Designing an antibody against a RadC-like JAB domain

This site on a RadC-like JAB domain-containing protein from an unclassified Sphingomonas poses a mixed chemical problem: greasy side chains lie among charged ones, so a binder must cover the former while accommodating the latter.

Target: MAVGPMIDRASELGSASLILVHNHPSGDPTPSRQDIELTLKISAEAGRHDIVVIDHLIVGAEKIYSFHRAGLLA

Starting antibody Fv: VH: QVQLQQPGAELVKPGTSMKLSCKASGYTLDGATMHWVKQRPGQGLEWIGMIIALVGTTKYNENFKSKATLTVDKSSSTAYMQFSSLTSEDSAVYYCVRIDPPLDIDDDRIIYWGQGTTLTVSS VL: DIVLTQSPASLAVSLGQRATISCRASESVDIYGYSYLHWYQQKPGQPPKLLIFRASNLESGIPVRFSGSGSRTDFTLTINPVEADDVATYYCHQTYRVPSTFGSGTKLEIK

Backbone model:
């Protein structure tokens, strides 16, 4: 789903915050460069609508990566 | 094992620009954030800013936005902090701090400190 | 900005006794049950040395007489028993939110 429509939908619903979740088919939850860039873009766009991206979780086979715990969303 | 190599001391004249280096050895900067911290003699620690090594995105303490620019050269695994127009107020020890993300939900963030560069700005 | 208030600013403790240092955050530094509050020891001329990460986890190579506790906004570093080598300044540090911030420090002395 594209960033703009997702944030517009959240804004229409009156959301104040978001938690993003996705999985990696490989089972390795380590974010790619594209994952990091997209997450930062989503957070910036949400902020323009007074929506806080609390975290982004990448679910792997046995591990979960948290952008907030990694210090990328502070 | 990660080690952060910083020059021990730099002596510069007011009004100049300069770049402090922080070279990481052990493994790549991918996944890491590199932070910079200032400590004036006998005083506490001030966070300057950070750079997300893989993508080059930076965040700054507002007090340092006009003073410092953070960059990373991935090919040499080196982070840089560039000063604009130095003054005597910039004399301090500057630490680079590498923070690696946790590798597992039960793992801990790994924090590595450089030895610090003592910067003296003197006419 | 999250303000970290350390107390006391200085502390004198007899060898073999217990030292307790407090750090209070102006807002919670917790997410998912983890506290992003760390403790450092710094001796003159040296970089800060990590003692405790995420409130209560002892860093590798640090003696077990150092311990941390607390959550959300109230955190404690305990040194028990205090030894001569523990003379230093101690800082708390939050990495929950940018800008990352430090407490103003607590100087530990032996009386």
């Amino acid at each position: 789903m594209a960033v703009g429509p997702m944030i517009d939908r959240a804004s229409e619903l009156g959301s104040a915050s978001l938690i993003l979740v996705h999985n990696h088919p490989s089972g390795d939850p380590t974010p790619s460069r594209q994952d990091i860039e997209l997450t930062l873009k989503i957070s910036a766009e949400a902020g323009r609508h007074d929506i806080v991206v609390i975290d982004h979780l990448i679910v792997g086979a046995e591990k979960i990566y948290s952008f907030h715990r990694a210090g990328l969303l502070a | 094992q990660v080690q952060l190599q910083q020059p021990g001391a730099e002596l510069v004249k007011p009004g100049t620009s300069m770049k402090l280096s922080c070279k990481a050895s052990g493994y790549t900067l991918d996944g890491a954030t590199m932070h910079w911290v200032k400590q004036r003699p006998g005083q506490g620690l001030e966070w300057i800013g950070m750079i997300i090594a893989l993508v080059g995105t930076t965040k700054y303490n507002e007090n340092f936005k006009s003073k410092a620019t953070l960059t990373v050269d991935k090919s040499s695994s080196t982070a840089y902090m560039q000063f604009s127009s130095l003054t005597s107020e910039d004399s301090a020890v500057y630490y680079c701090v590498r923070i690696d993300p946790p590798l597992d939900i039960d793992d801990d963030r790994i924090i590595y400190w450089g030895q610090g560069t003592t910067l003296t700005v003197s006419s | 900005d999250i303000v970290l208030t350390q107390s006391p600013a200085s502390l004198a403790v007899s060898l073999g006794q217990r030292a307790t240092i407090s750090c209070r955050a102006s807002e919670s530094v917790d997410i998912y049950g983890y506290s992003y509050l760390h403790w450092y020891q710094q001796k003159p001329g040296q970089p800060p040395k990590l003692l405790i990460f995420r409130a209560s986890n002892l860093e590798s190579g640090i003696p077990v007489r150092f311990s941390g506790s607390g959550s959300r906004t109230d955190f404690t570093l305990t040194i028990n028993p205090v030894e001569a080598d523990d003379v230093a300044t101690y800082y708390c540090h939050q990495t929950y939110r940018v800008p990352s911030t430090f407490g103003s420090g607590t100087k530990l002395e032996i009386k």

Numbering is sequential along each chain. Binder residues are marked HC (heavy chain) or LC (light chain), and unmarked residues are the target's. All structures and binding outcomes are computed, not measured. The starting design is the first lead.

Trial 1. Problem: HC Ile52, packed against Leu40 and Leu72, changes to Leu; HC Arg109, hydrogen-bonded to the Arg69 backbone, to Pro; and LC Ile31, against His68, to Val. Would you expect this to help engagement? Solution: No, it should hinder it. No reliable pose emerges, so the cause is unclear, though even similar hydrophobic side chains may fit differently.

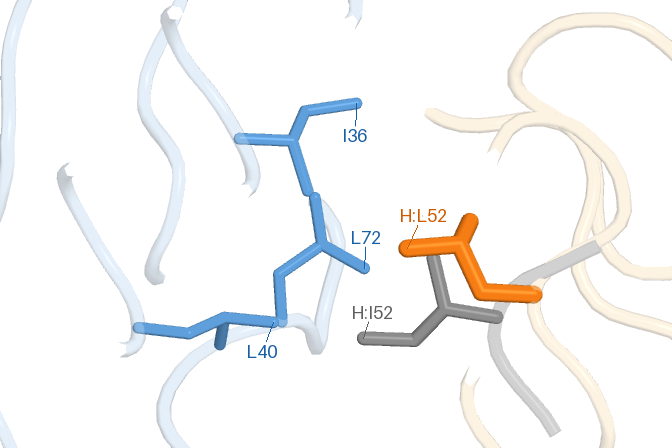
HC Ile52 to Leu near Ile36, Leu40 and Leu72, with the old side chain gray, the new one orange and target residues blue. Each close-up shows one of several predicted models, with close polar atoms joined by dashes; the text goes by what most predictions agree on, which may be fewer bonds.

Trial 2. Problem: HC Ile99, lacking steady contact, changes to Leu, as does LC Tyr36, which packs against and hydrogen-bonds to Arg69. How does binding compare with the current lead? Solution: It is predicted to be comparable, and the lead stays. HC Leu99 grazes Ala70 and Gly71, while LC Leu36 still packs against Arg69. The hydrogen bond may be dispensable, or offset by new contacts with Tyr65, Leu72 and Ile36.

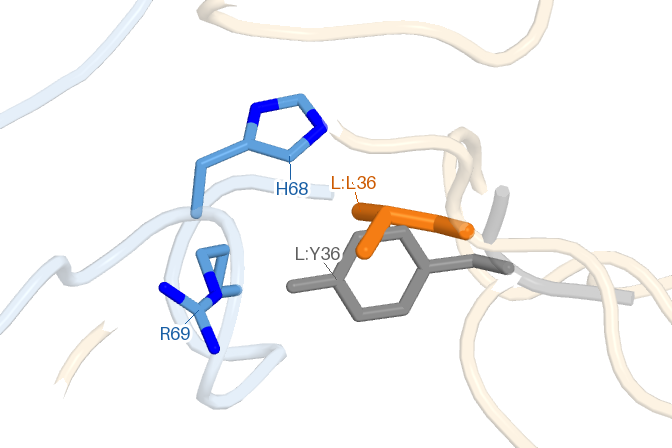
LC Tyr36 to Leu beside His68 and Arg69.

Trial 3. Problem: HC Leu54, holding Arg33 through packing and a backbone hydrogen bond, changes to Phe. At His68, LC Ile31 changes to Asn and LC Tyr96 to Arg. How does recognition change? Solution: Predicted recognition worsens, with no dependable pose. Possibly the ring is too bulky beside Arg33, or polar replacements cover His68 poorly.

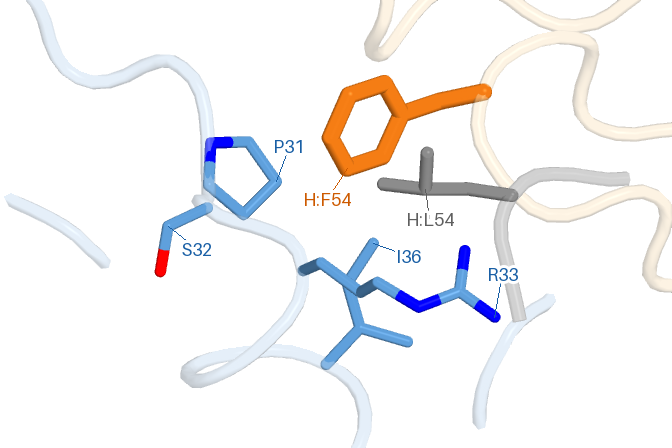
HC Leu54 to Phe near Pro31, Ser32, Arg33 and Ile36.

Trial 4. Problem: HC Ile52, against Leu40 and Leu72, changes to Arg, and HC Pro102, against Arg69, to Lys. Should engagement benefit? Solution: No, it is expected to suffer. The pose is uncertain, but positive charges plausibly suit neither a leucine patch nor a neighbouring arginine.

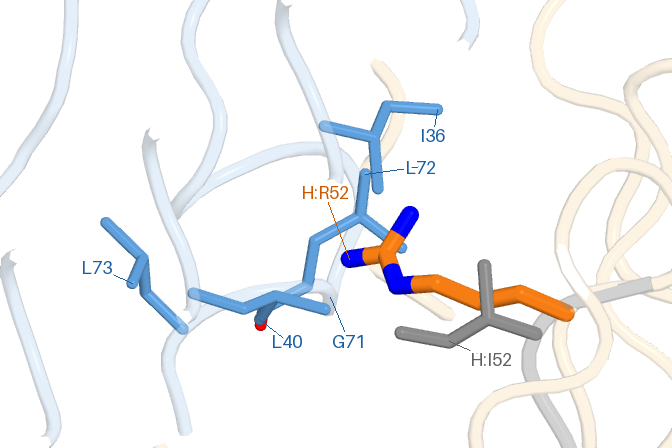
HC Ile52 to Arg, laid onto the earlier pose, near Ile36, Leu40 and Leu72.

Trial 5. Problem: HC Ile105 and HC Asp107, both making backbone hydrogen bonds to Arg69, change to Asn and His respectively. LC Tyr32, which hydrogen-bonds to Asp55 and packs against it and Leu57, changes to Phe. How does binding compare? Solution: Modelled binding is worse, without a trustworthy pose. Phe has no hydroxyl to offer Asp55, though the heavy-chain mutations could equally be responsible.

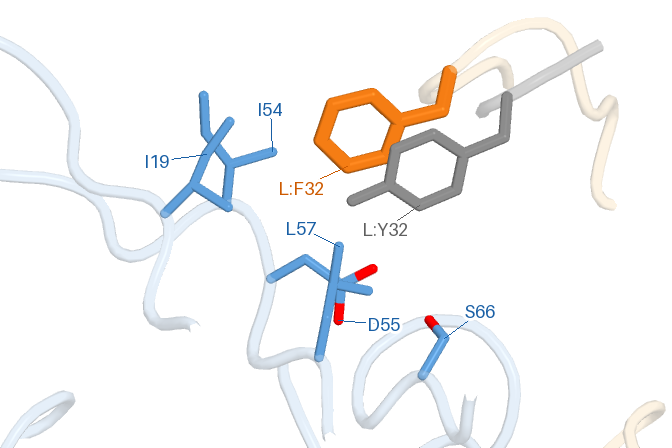
LC Tyr32 to Phe near Asp55, Leu57 and Ser66.

Trial 6. Problem: HC Met50, grazing Gly71, changes to Glu, and HC Ile105, whose backbone bonds to Arg69, to Tyr. What happens to recognition? Solution: It worsens in the prediction, and no pose is convincing. A partly buried charge or an oversized ring might explain this.

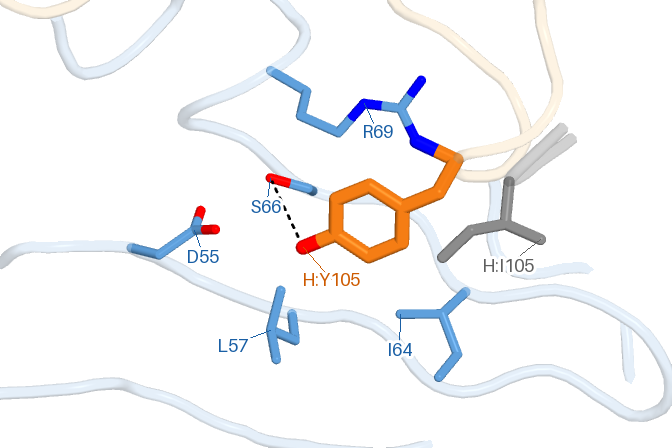
HC Ile105 to Tyr near Ile64, Ser66 and Arg69.

Trial 7. Problem: HC Gly56, without steady contact, changes to Asp, and HC Arg109, bonded to the Arg69 backbone, to Pro. Would you expect this to help? Solution: Yes, it should, and this becomes the current lead. HC Asp56 makes no steady contact and HC Pro109 only brushes Arg69. However, HC Asp108 gains a salt bridge to Arg69, HC Ile105 packs against Ser66, and HC Lys59 bonds to the Leu72 backbone. Less positive charge near Arg69 may help, though neither mutation is tested alone.

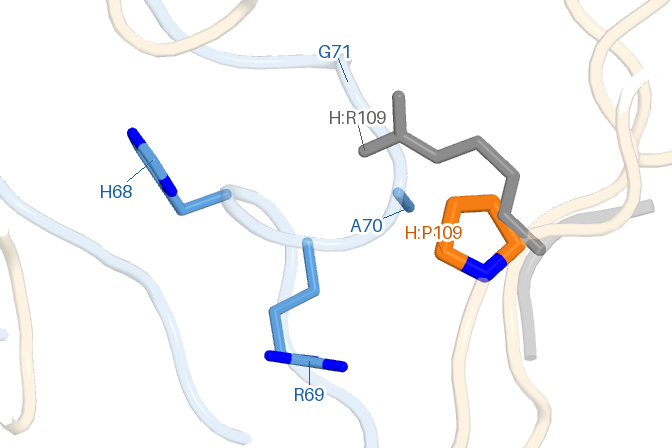
HC Arg109 to Pro beside His68, Arg69, Ala70 and Gly71.

Trial 8. Problem: HC Leu54, against Arg33, changes to Met; HC Asp107, whose backbone bonds to Arg69, to Tyr; and HC Pro109, brushing Arg69, to Ala. How does binding compare with the current lead? Solution: Computed binding is worse, with no reliable pose. Losing an acid near Arg69 is one candidate cause, and altered packing at Arg33 another.

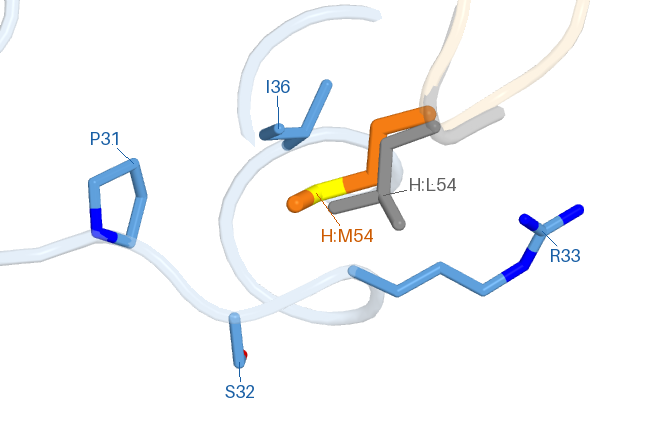
HC Leu54 to Met near Pro31, Ser32, Arg33 and Ile36.

Trial 9. Problem: HC Ile52, against Leu72, changes to Gln; HC Val55, against Arg33 and Ile36, to Asp; and LC Arg54, close to the like-charged Arg69, to Thr. How is recognition altered? Solution: Predicted recognition worsens greatly, and the pose is unresolved. Two polar replacements at a greasy patch probably outweigh any relief from repulsion.

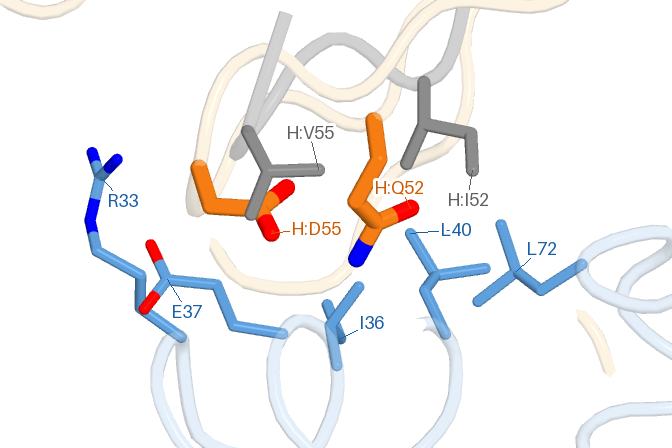
HC Val55 to Asp and HC Ile52 to Gln near Arg33, Ile36, Glu37, Leu40 and Leu72.

Trial 10. Problem: HC Pro109, brushing Arg69, changes to Gly; LC Tyr36, touching His68 and hydrogen-bonded to Arg69, to Leu; and LC Val98, against Ala74, to Ile. Should this aid engagement? Solution: Yes, it is expected to, and all three carry forward. HC Gly109 has no steady contact, and LC Leu36 only skims His68 and Arg69. LC Ile98 keeps its packing and adds a backbone-to-backbone hydrogen bond with Ala74, a plausible but unisolated source of the gain.

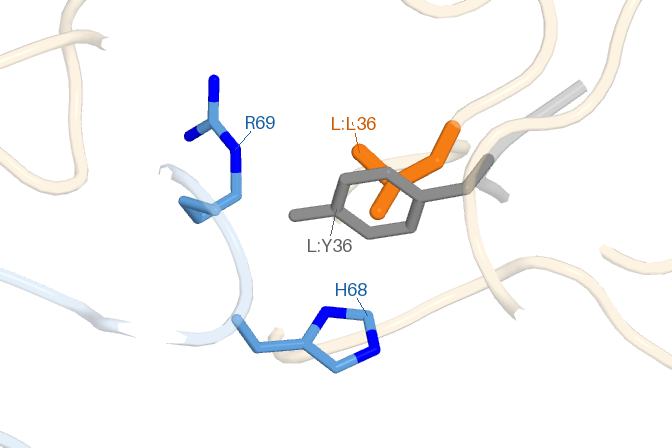
LC Tyr36 to Leu next to His68 and Arg69.

Trial 11. Problem: HC Pro102, against Arg69, changes to Leu, as does HC Ile105, which packs against Ile64 and Ser66 and makes backbone bonds to Ile64 and Arg69. LC Tyr34 and LC Leu36, both grazing Arg69, change to Arg and Phe respectively. How does binding compare? Solution: It is predicted to be worse. The pose shifts: HC Leu102 meets Tyr65 and LC Phe36 packs against Arg69, but HC Leu105 and LC Arg34 lack steady contacts. Packing at Arg33, Glu37 and Leu40 is also lost, suggesting that changes around Arg69 unsettle the wider interface.

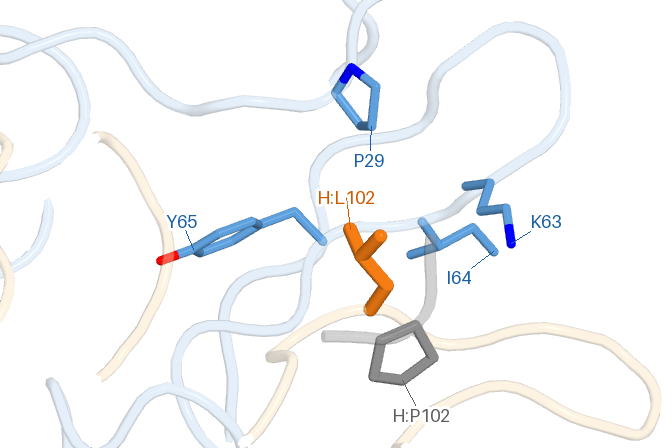
HC Pro102 to Leu, with the old binder laid onto the new pose, near Pro29, Lys63, Ile64 and Tyr65.

Trial 12. Problem: HC Thr33, grazing Leu72, changes to Ile, as does HC Leu54, which holds Arg33. What happens to recognition? Solution: Modelled recognition worsens sharply. Yet HC Ile33 packs against Gly71 and Leu72, and HC Ile54 keeps both interactions with Arg33. The contacts do not explain the drop.

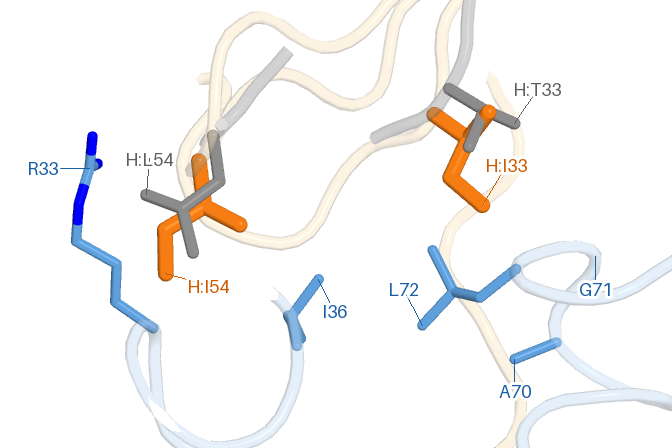
HC Leu54 to Ile and HC Thr33 to Ile near Arg33, Ile36, Gly71 and Leu72.

Trial 13. Problem: HC Thr28 and HC Ile99, neither in steady contact, change to Ser and Phe respectively. HC Thr57, against Leu40, changes to Asn, and LC Tyr34, grazing Arg69, to Leu. Would you expect better engagement? Solution: Yes, it should improve, and all four join the current lead. HC Phe99 reaches Ala70, LC Leu34 packs against Arg69, and HC Asn57 stays on Leu40, while HC Ser28 remains uninvolved. The added packing may outweigh the loss of HC Lys59's bond to Leu72.

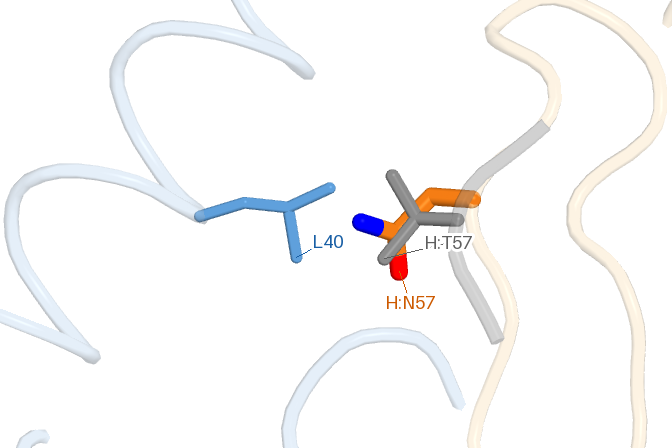
HC Thr57 to Asn beside Leu40.

Trial 14. Problem: LC Ile31, against His68, changes to Thr; LC Arg54, near Arg69, to Asn; and LC Arg97, brushing Ala74, to Thr. How does binding compare with the current lead? Solution: Computed binding is worse. The replacements stay by the same partners, but Arg69 loses its salt bridge with HC Asp108 and its packing with LC Leu34. These losses may cost more than removing a like charge gains.

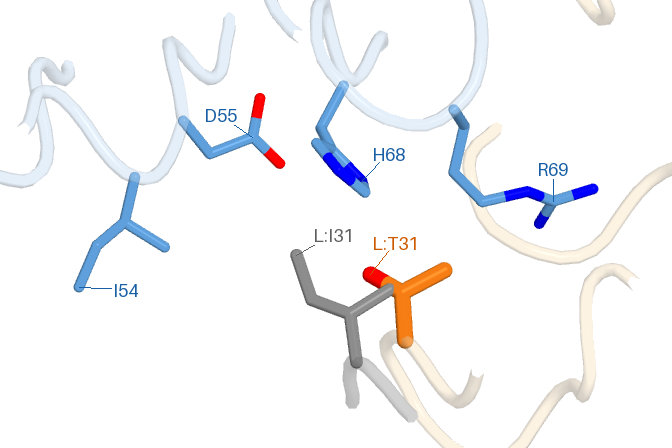
LC Ile31 to Thr near Ile54, Asp55, His68 and Arg69.

Trial 15. Problem: HC Thr33, grazing Leu72, changes to Ser, and LC Tyr32, packed against and hydrogen-bonded to Asp55, to His. How does recognition change? Solution: Predicted recognition becomes far worse. LC His32 keeps both interactions, and LC Ile31 gains packing against Ile54 and Asp55. HC Ser33 has no steady contact and HC Ile52 leaves Leu40, which may contribute but hardly explains so large a fall.

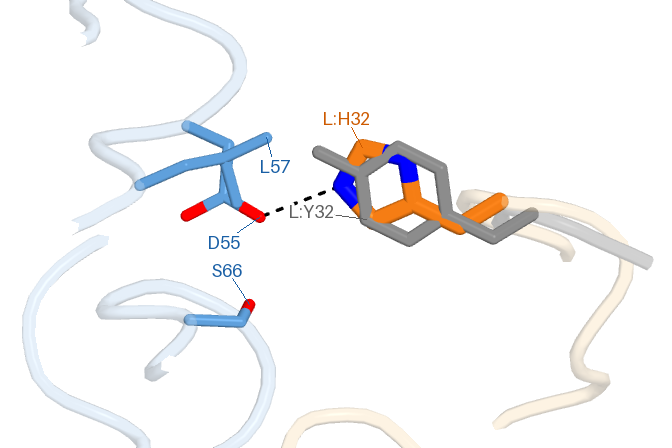
LC Tyr32 to His near Asp55, Leu57 and Ser66.

The best design comes from trial 13. It is predicted to bind far better than the start, with a moderately confident interface. It carries HC Ser28, Asp56, Asn57, Phe99 and Gly109, and LC Leu34, Leu36 and Ile98.

Final antibody Fv: VH: QVQLQQPGAELVKPGTSMKLSCKASGYSLDGATMHWVKQRPGQGLEWIGMIIALVDNTKYNENFKSKATLTVDKSSSTAYMQFSSLTSEDSAVYYCVRFDPPLDIDDDGIIYWGQGTTLTVSS VL: DIVLTQSPASLAVSLGQRATISCRASESVDIYGLSLLHWYQQKPGQPPKLLIFRASNLESGIPVRFSGSGSRTDFTLTINPVEADDVATYYCHQTYRIPSTFGSGTKLEIK

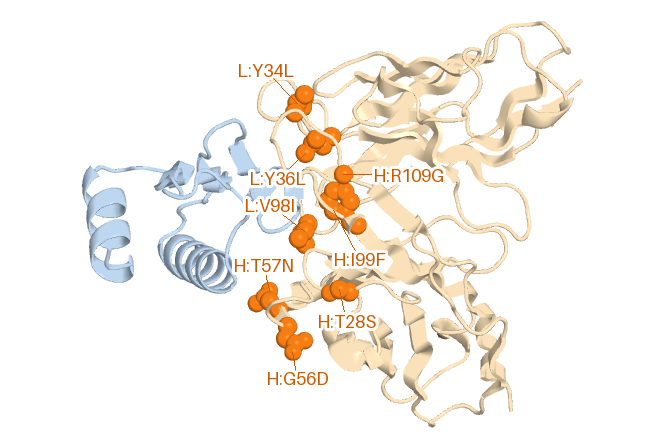
The final complex, with the target pale blue, the binder pale orange and side chains that differ from the start as orange spheres.

What does this target want? The predictions favor aliphatic side chains at HC Ile52, Leu54 and Val55, covering Leu40, Leu72, Ile36 and Arg33. Around Arg69 they favor an acid at HC Asp108, backbone hydrogen bonds from HC Ile105 and Asp107, and nonpolar packing from HC Pro102 and LC Leu34, with HC Phe99 on neighbouring Ala70. The light chain supplies Tyr32 for the target's Asp55, and LC Ile31 and Tyr96 cover His68 while LC Ile98 holds Ala74.

The predictions disfavor polar or charged groups at HC positions 52 and 55, and added positive charge beside Arg69. Even conservative replacements of HC Thr33, Ile52, Leu54 or Ile105, or of LC Ile31 or Tyr32, appear only in poorer designs. Because every trial combines mutations, these preferences remain inferences.